Fitting a minibinder to a DUF218 domain

A site that puts exposed aromatic and aliphatic side chains beside a patch of charged and polar ones poses two chemical problems. A binder has to cover the greasy surface closely, and it has to offer partners to the polar groups that it takes away from water. The target here, a DUF218 domain-containing protein from the Parcubacteria group, presented such a site.

Target sequence: MSLKELKRFIIVHGEKPYKGCQPHQEFFKRLKKAIELADKKTVDGIMVSGGTTRKNCPAEASFGAKYLQKSVEIPVFVEENSRTTIENIKFTKEMLIGCSLERVIVISSKKRLFRLQYLYGRLWRETRDKIEFVGVPDSYGIYFYFLELLYFVYSIFDVNEYFLPRLAKKLFRNG

Starting minibinder, 63 residues: MKKLFDFLKKRYEKTEEGSVKNQIVQVLIYIVFIYAELTGSVEFTDEDREFVEKVNEKVRLNE

A model of the two together, with the target as the first chain:
Amino acid sequence: MSLKELKRFIIVHGEKPYKGCQPHQEFFKRLKKAIELADKKTVDGIMVSGGTTRKNCPAEASFGAKYLQKSVEIPVFVEENSRTTIENIKFTKEMLIGCSLERVIVISSKKRLFRLQYLYGRLWRETRDKIEFVGVPDSYGIYFYFLELLYFVYSIFDVNEYFLPRLAKKLFRNG
Amino acid sequence: MKKLFDFLKKRYEKTEEGSVKNQIVQVLIYIVFIYAELTGSVEFTDEDREFVEKVNEKVRLNE
């Protein structure tokens, strides 16, 4: 089944490996939620998004796809070049160019959803009205809300990942 | 702002790599640096700039 023929997708966001290359427990929670929703026949395909965020580890999406393929009957696709949340969104959007999207369900951990809703609204505005967000319960501590707030502030200034890095690069060279 | 930057740099060195506290300090260092550079309130050394560049790369990988 070609990717471009599908209209309803789950997108599962990856998570940095916990120790070494062992997949994070929070990533497993997202994958299990994707299986649950696929079993309800709510979507036609699953995209797992996440590259390598810990050196010498396989892409998160590759692991996720192997895990899902054991349990779901619908096609599973991988976006394995991203290393940041912004890249997760941009590269997934690029892979889905040309699809006539009717429904997108984004799965991540509950404490990360606020920032994701903002980022999808900035980076994938034209499809935002078809995007639903599902936050799985997570075991992150309360300080994680503060970290997510800081990442949100960071992303306001760096939504395209070109403005602030290019400004900083210019400041480094001219400084 | 330089005192704040130096304080955060010391906190970065004392926190465990990869911990939530370490990640919080990483983002704060970057934000303080950008603000100080844009306002011209601190004259950073080349060593400071190289340090911030490394920190920013970690922020990108963890966010």

All structures were computed, and every effect on binding was a call based on how a structure prediction model judged the interface, with nothing measured.

At the start, the binder's second helix laid V20, I24, V27 and Y30 along a hydrophobic strip that included target Y143, L147, L150, Y151 and Y154. Its third helix and tail reached the polar patch around target K16, T85 and R115. Each variant was made from the best design so far, called the parent sequence, and compared with it. Residues belong to the binder unless introduced as the target's.

R60P/E63D was predicted to bind about as well as the start, which remained the parent sequence. Proline replaced the arginine's glancing contacts with packing against target L164 and P165, while aspartate kept the glutamate's salt bridge to target R115. The binder shifted, gaining a salt bridge from its E16 to target K19 but losing the hydrogen bond from Q23 to target Y151. Gains and losses may have cancelled.

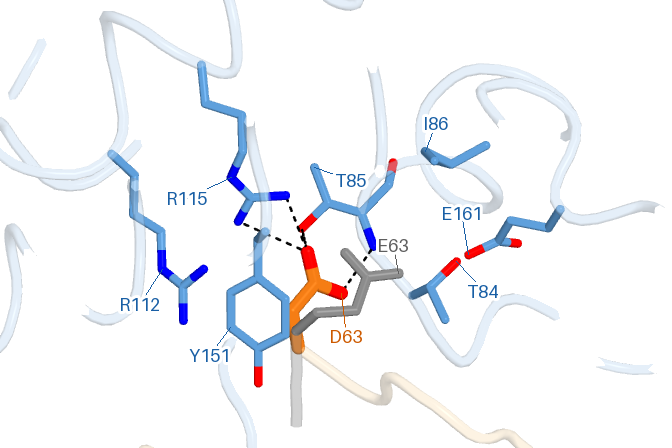
E63D is shown near target T85, R112 and R115, with the old side chain gray, the new one orange and target residues blue. Dashes in these pictures mark polar contacts in a single prediction; the text goes by what most predictions agree on, which may be fewer bonds.

V25T/E37K/E63S was predicted to bind better and became the parent sequence. E37 had only grazed target L171, whereas lysine lay against it and hydrogen-bonded to the backbone of target N174 and G175. Serine gave up the salt bridge to target R115, but kept backbone bonding to target T85 and removed a negative charge near target E161. Either edit could have helped. Position 25 had no steady contact in either form.

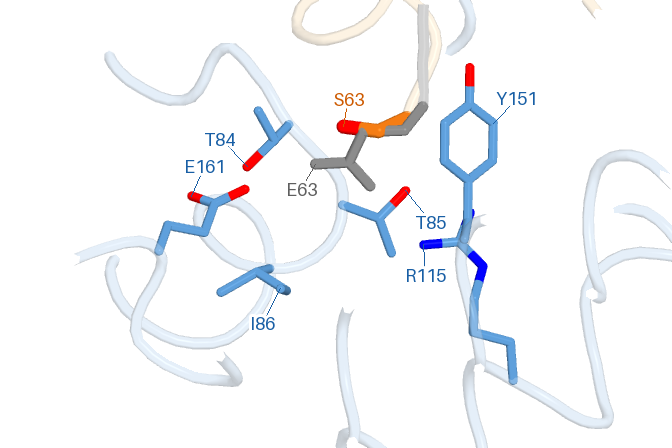
E63S is shown with target T85, R115, Y151 and E161.

V20Y/N62F was expected to hurt greatly and was dropped. Valine had rested on target Y143 and F144, and asparagine had hydrogen-bonded to target K16. The variant could not be placed reliably on the target, so its contacts offered no explanation, although phenylalanine's side chain cannot make that bond.

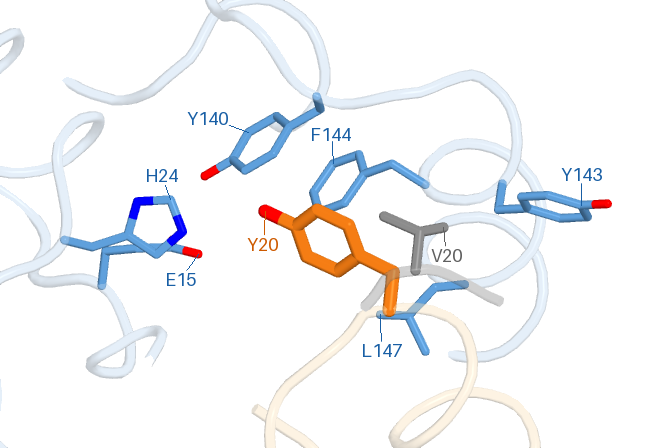
V20Y is shown with target Y143, F144 and L147.

With T25V/I31F, the modelled interface improved, and both edits were carried forward. I31 had made no lasting contact, but phenylalanine reached target L150, V153 and Y154, and the bond from Q23 to target Y151 returned. The restored V25 stayed out of the interface, so the ring's coverage of hydrophobic surface was the likelier cause, though it was not tested alone.

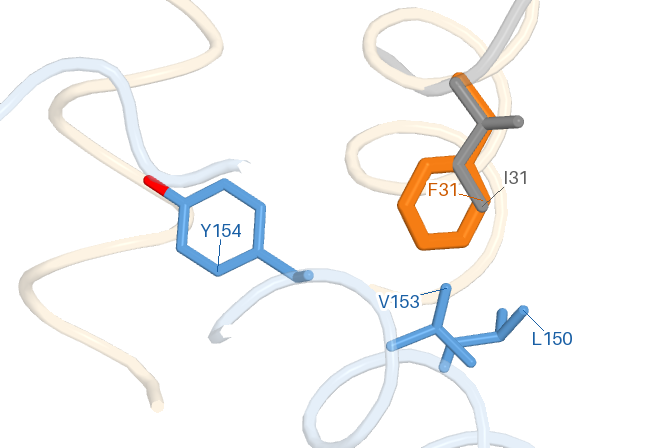
I31F is shown with target L150, V153 and Y154.

V20I/Y30I/N62D was predicted to destabilize the complex strongly and was discarded. I20 kept valine's partners, while I30 lost the tyrosine's contacts with target Y154, F157 and F172. Residue 62 left target K16 for target T85 and R115, and N56 lost its hydrogen bond to target Y154. The new salt bridge from D62 to target R115 may have drawn the tail out of position.

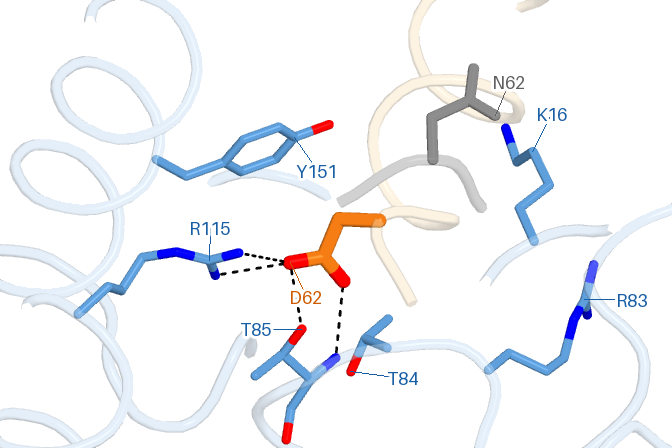
N62D is shown with target K16, T85 and R115.

Y30V/S63A was predicted to stabilize the complex and became the parent sequence. Alanine, like serine, met target Y151 and bonded through its backbone to target T85, so the hydroxyl appeared dispensable. Valine surrendered nearly all the tyrosine's contacts, while R49 gained a hydrogen bond to the backbone of target F172. The contacts did not clearly explain the gain, but the result suggested that losing Y30 was not enough to account for the previous variant's decline.

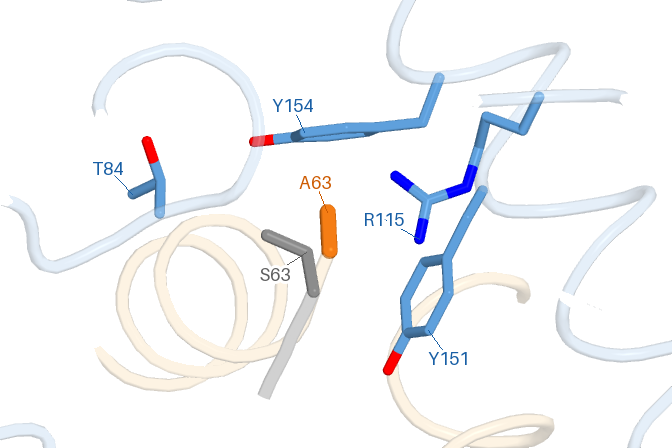
S63A is shown with target T84, R115 and Y151.

K37A/R49K left predicted binding about the same and was not adopted. Alanine still touched target L171 but lost the hydrogen bond to its backbone. Residue 49 moved its own backbone partner from target F172 to target L171, perhaps compensating.

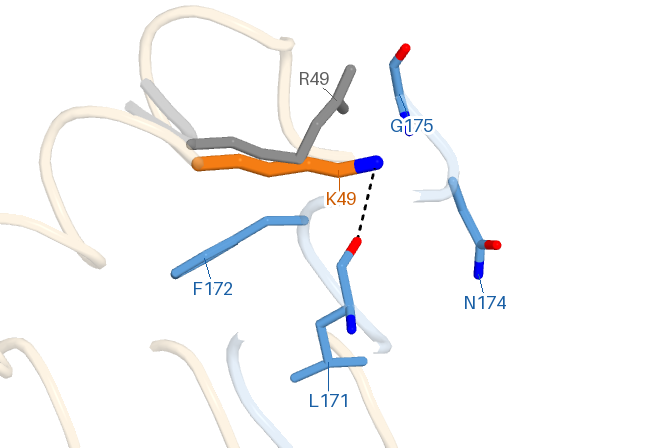
R49K is shown with target L171 and F172.

K37R/L38V was expected to make little difference, and the parent sequence stood. Arginine, also long and positively charged, preserved lysine's bond to the backbone of target L171 and added one to that of target N174, while R49 lost its bond to target F172. Valine gave up only the leucine's marginal contact.

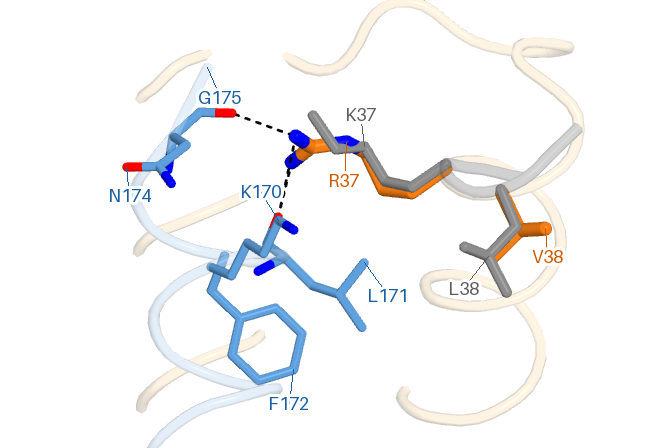
K37R/L38V is shown with target L171, F172 and N174.

With E17D/R49K/A63S, the modelled interface held about level, and the edits were not kept. Position 17 had no steady contact before or after, and serine reproduced alanine's interactions. K49 stayed against target F172 without arginine's hydrogen bond. Q23 and K37 also lost their bonds to the target, suggesting that none of these was essential.

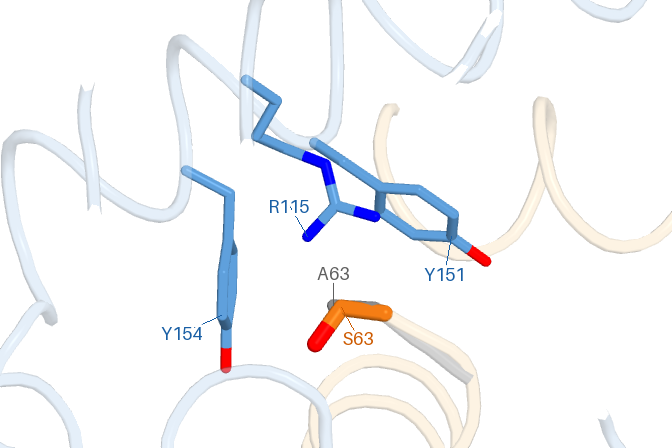
A63S is shown with target R115, Y151 and Y154.

K21E/L61K/A63D was predicted to bind far worse and was rejected. Residue 21 lost contact with target Y143. Leucine had leaned on target R83, but lysine only brushed it, bringing a like charge. Aspartate gained a salt bridge to target R115, which apparently could not offset the other changes.

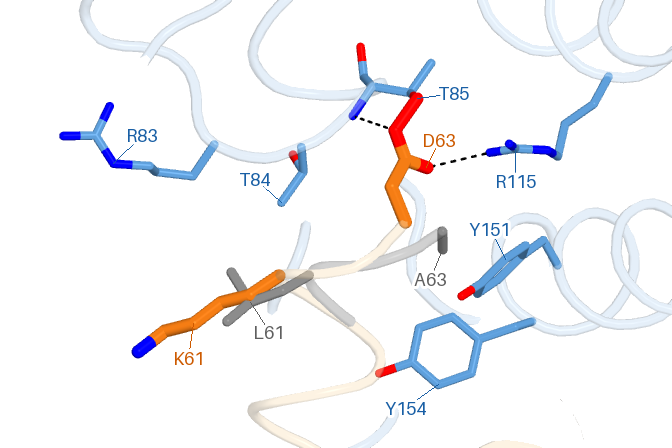
L61K/A63D is shown with target R83, T85 and R115.

I24W/F31M was expected to hurt severely and was set aside. I24 had nestled among target Y143, F146, L147 and L150, and F31 had covered target V153 and Y154. No trustworthy binding arrangement emerged, so crowding by tryptophan and loss of the ring at 31 remained conjectures.

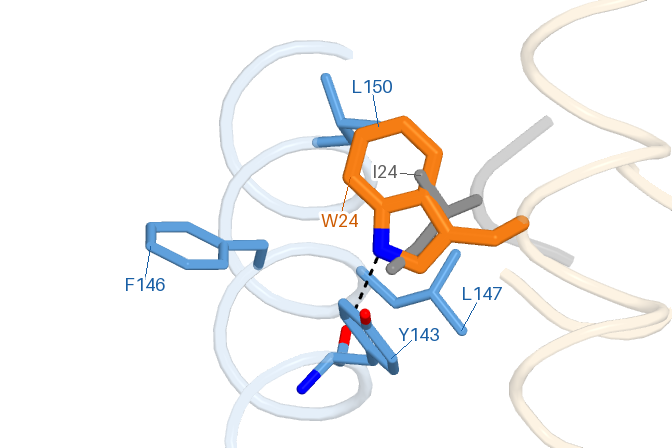
I24W is shown with target Y143, F146, L147 and L150.

With I24F/V59I, the modelled interface deteriorated sharply, and the parent sequence was retained. I59 kept valine's contacts with target Y151 and Y154. F24 kept most of isoleucine's partners but lost target Y143, and V20 came away from target Y143, F144 and L147. The larger ring may have propped that end of the helix off the surface.

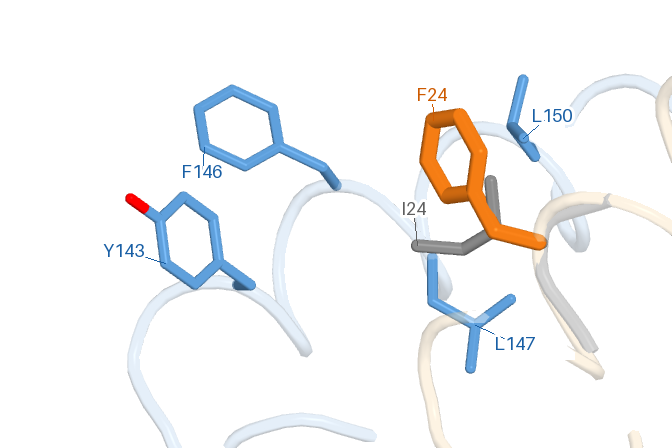
I24F is shown with target Y143, F146, L147 and L150.

V20P/L38A/A63D was predicted to destabilize the complex greatly and went no further. Proline kept only a faint touch on target Y143, losing valine's hold on target F144 and L147, and it may also have disturbed the helix. Position 38 remained peripheral. Aspartate added hydrogen bonds to target T85, so richer polar contacts again accompanied a poorer prediction.

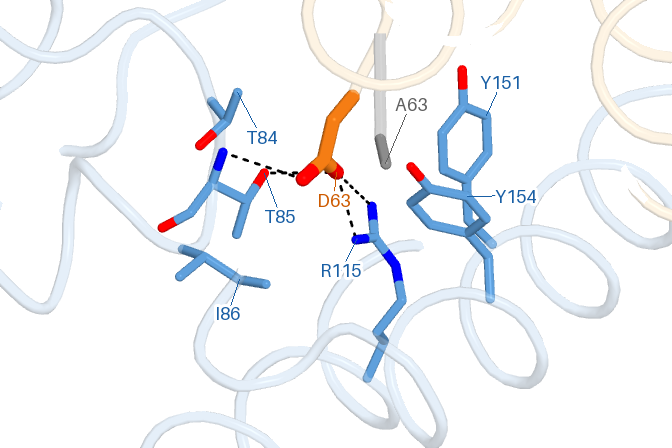
A63D is shown with target T84, T85 and Y151.

F33L/L61S/N62H was predicted to bind much worse and was dropped. Residue 33 moved from target F172 to target L167 and L171, and serine lost most of leucine's contact with target R83. Histidine kept a hydrogen bond to target K16, but the binder as a whole shifted, leaving no single edit clearly responsible.

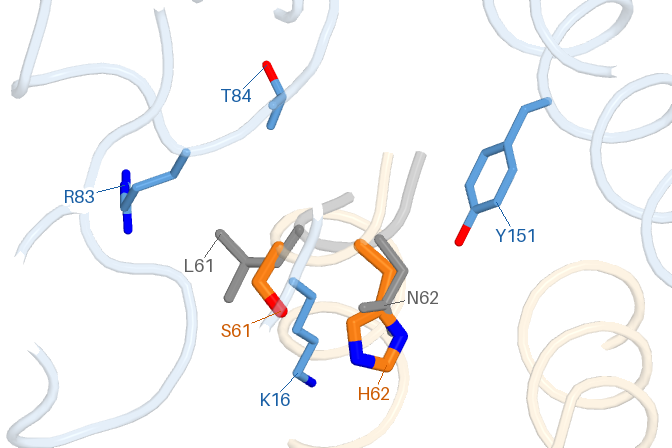
L61S/N62H is shown with target K16, R83 and Y151.

With V27L/F33Y/N62R, the modelled interface deteriorated steeply, and the edits were discarded. Arginine replaced the hydrogen bond to target K16 with a nearby like charge, a plausible penalty. L27 added target Y154 to valine's partners. Y33 stayed on target F172, but R49 lost hold of that ring.

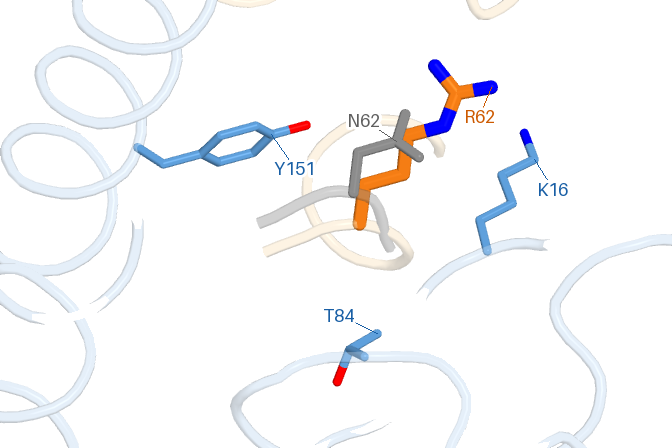
N62R is shown with target K16, T84 and Y151.

V27L/K37F was expected to hurt greatly and was not kept. Phenylalanine lay against target L171 but could not supply lysine's hydrogen bond. Alanine had lacked it too, in a variant with unchanged predicted binding, so that loss alone seemed insufficient. Leucine again reached target Y154, while R49 lost its bond to target F172 and L61 left target R83. Extra bulk at 27 may have unsettled the third helix in both variants that carried it.

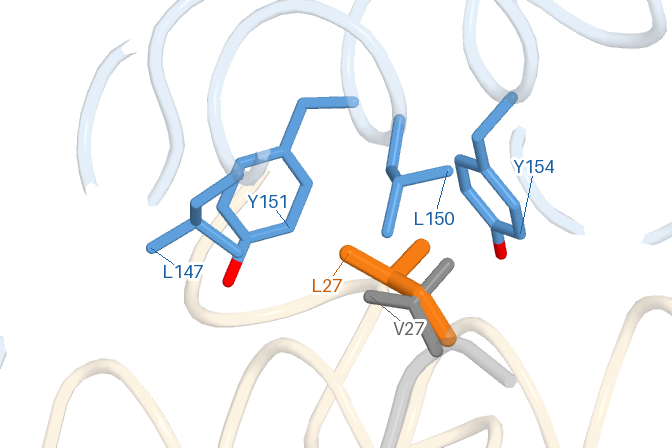
V27L is shown with target L150, Y151 and Y154.

The best design overall was the parent sequence established by Y30V/S63A. It differed from the start by Y30V/I31F/E37K/E63A and was predicted to bind far better, with a confidently modelled interface.

Final sequence: MKKLFDFLKKRYEKTEEGSVKNQIVQVLIVFVFIYAKLTGSVEFTDEDREFVEKVNEKVRLNA

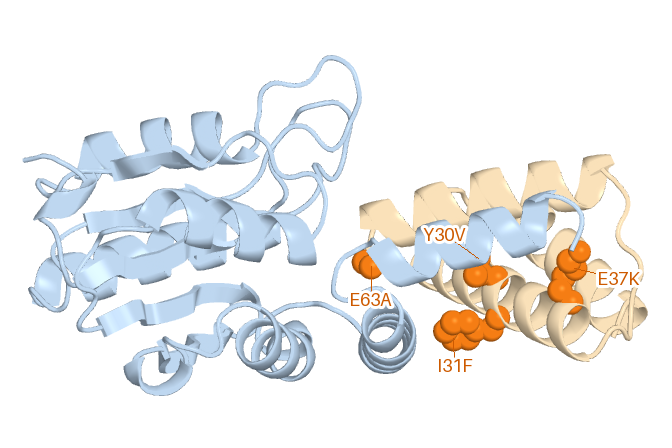
The final complex is shown with the target pale blue, the binder pale orange and side chains that differ from the start as orange spheres.

The predictions favored a closely fitted hydrophobic face on the second helix: compact, branched V20, I24 and V27 against the strip from target Y143 to Y151, and an aromatic F31 over target V153 and Y154. A small valine sufficed at 30. Around target L171 and F172, they favored F33 and long, positively charged side chains at 37 and 49, with some tolerance for substitution at the latter two. At the polar patch, they favored L61 against target R83, a neutral N62 bonded to target K16, and a small, uncharged residue 63 whose backbone met target T85.

Because edits came in groups, the warnings were inferences too. The predictions argued against aromatic bulk at 20 or 24, proline at 20, leucine at 27, a polar residue at 61, replacing N62, and giving up established packing in exchange for a salt bridge to target R115.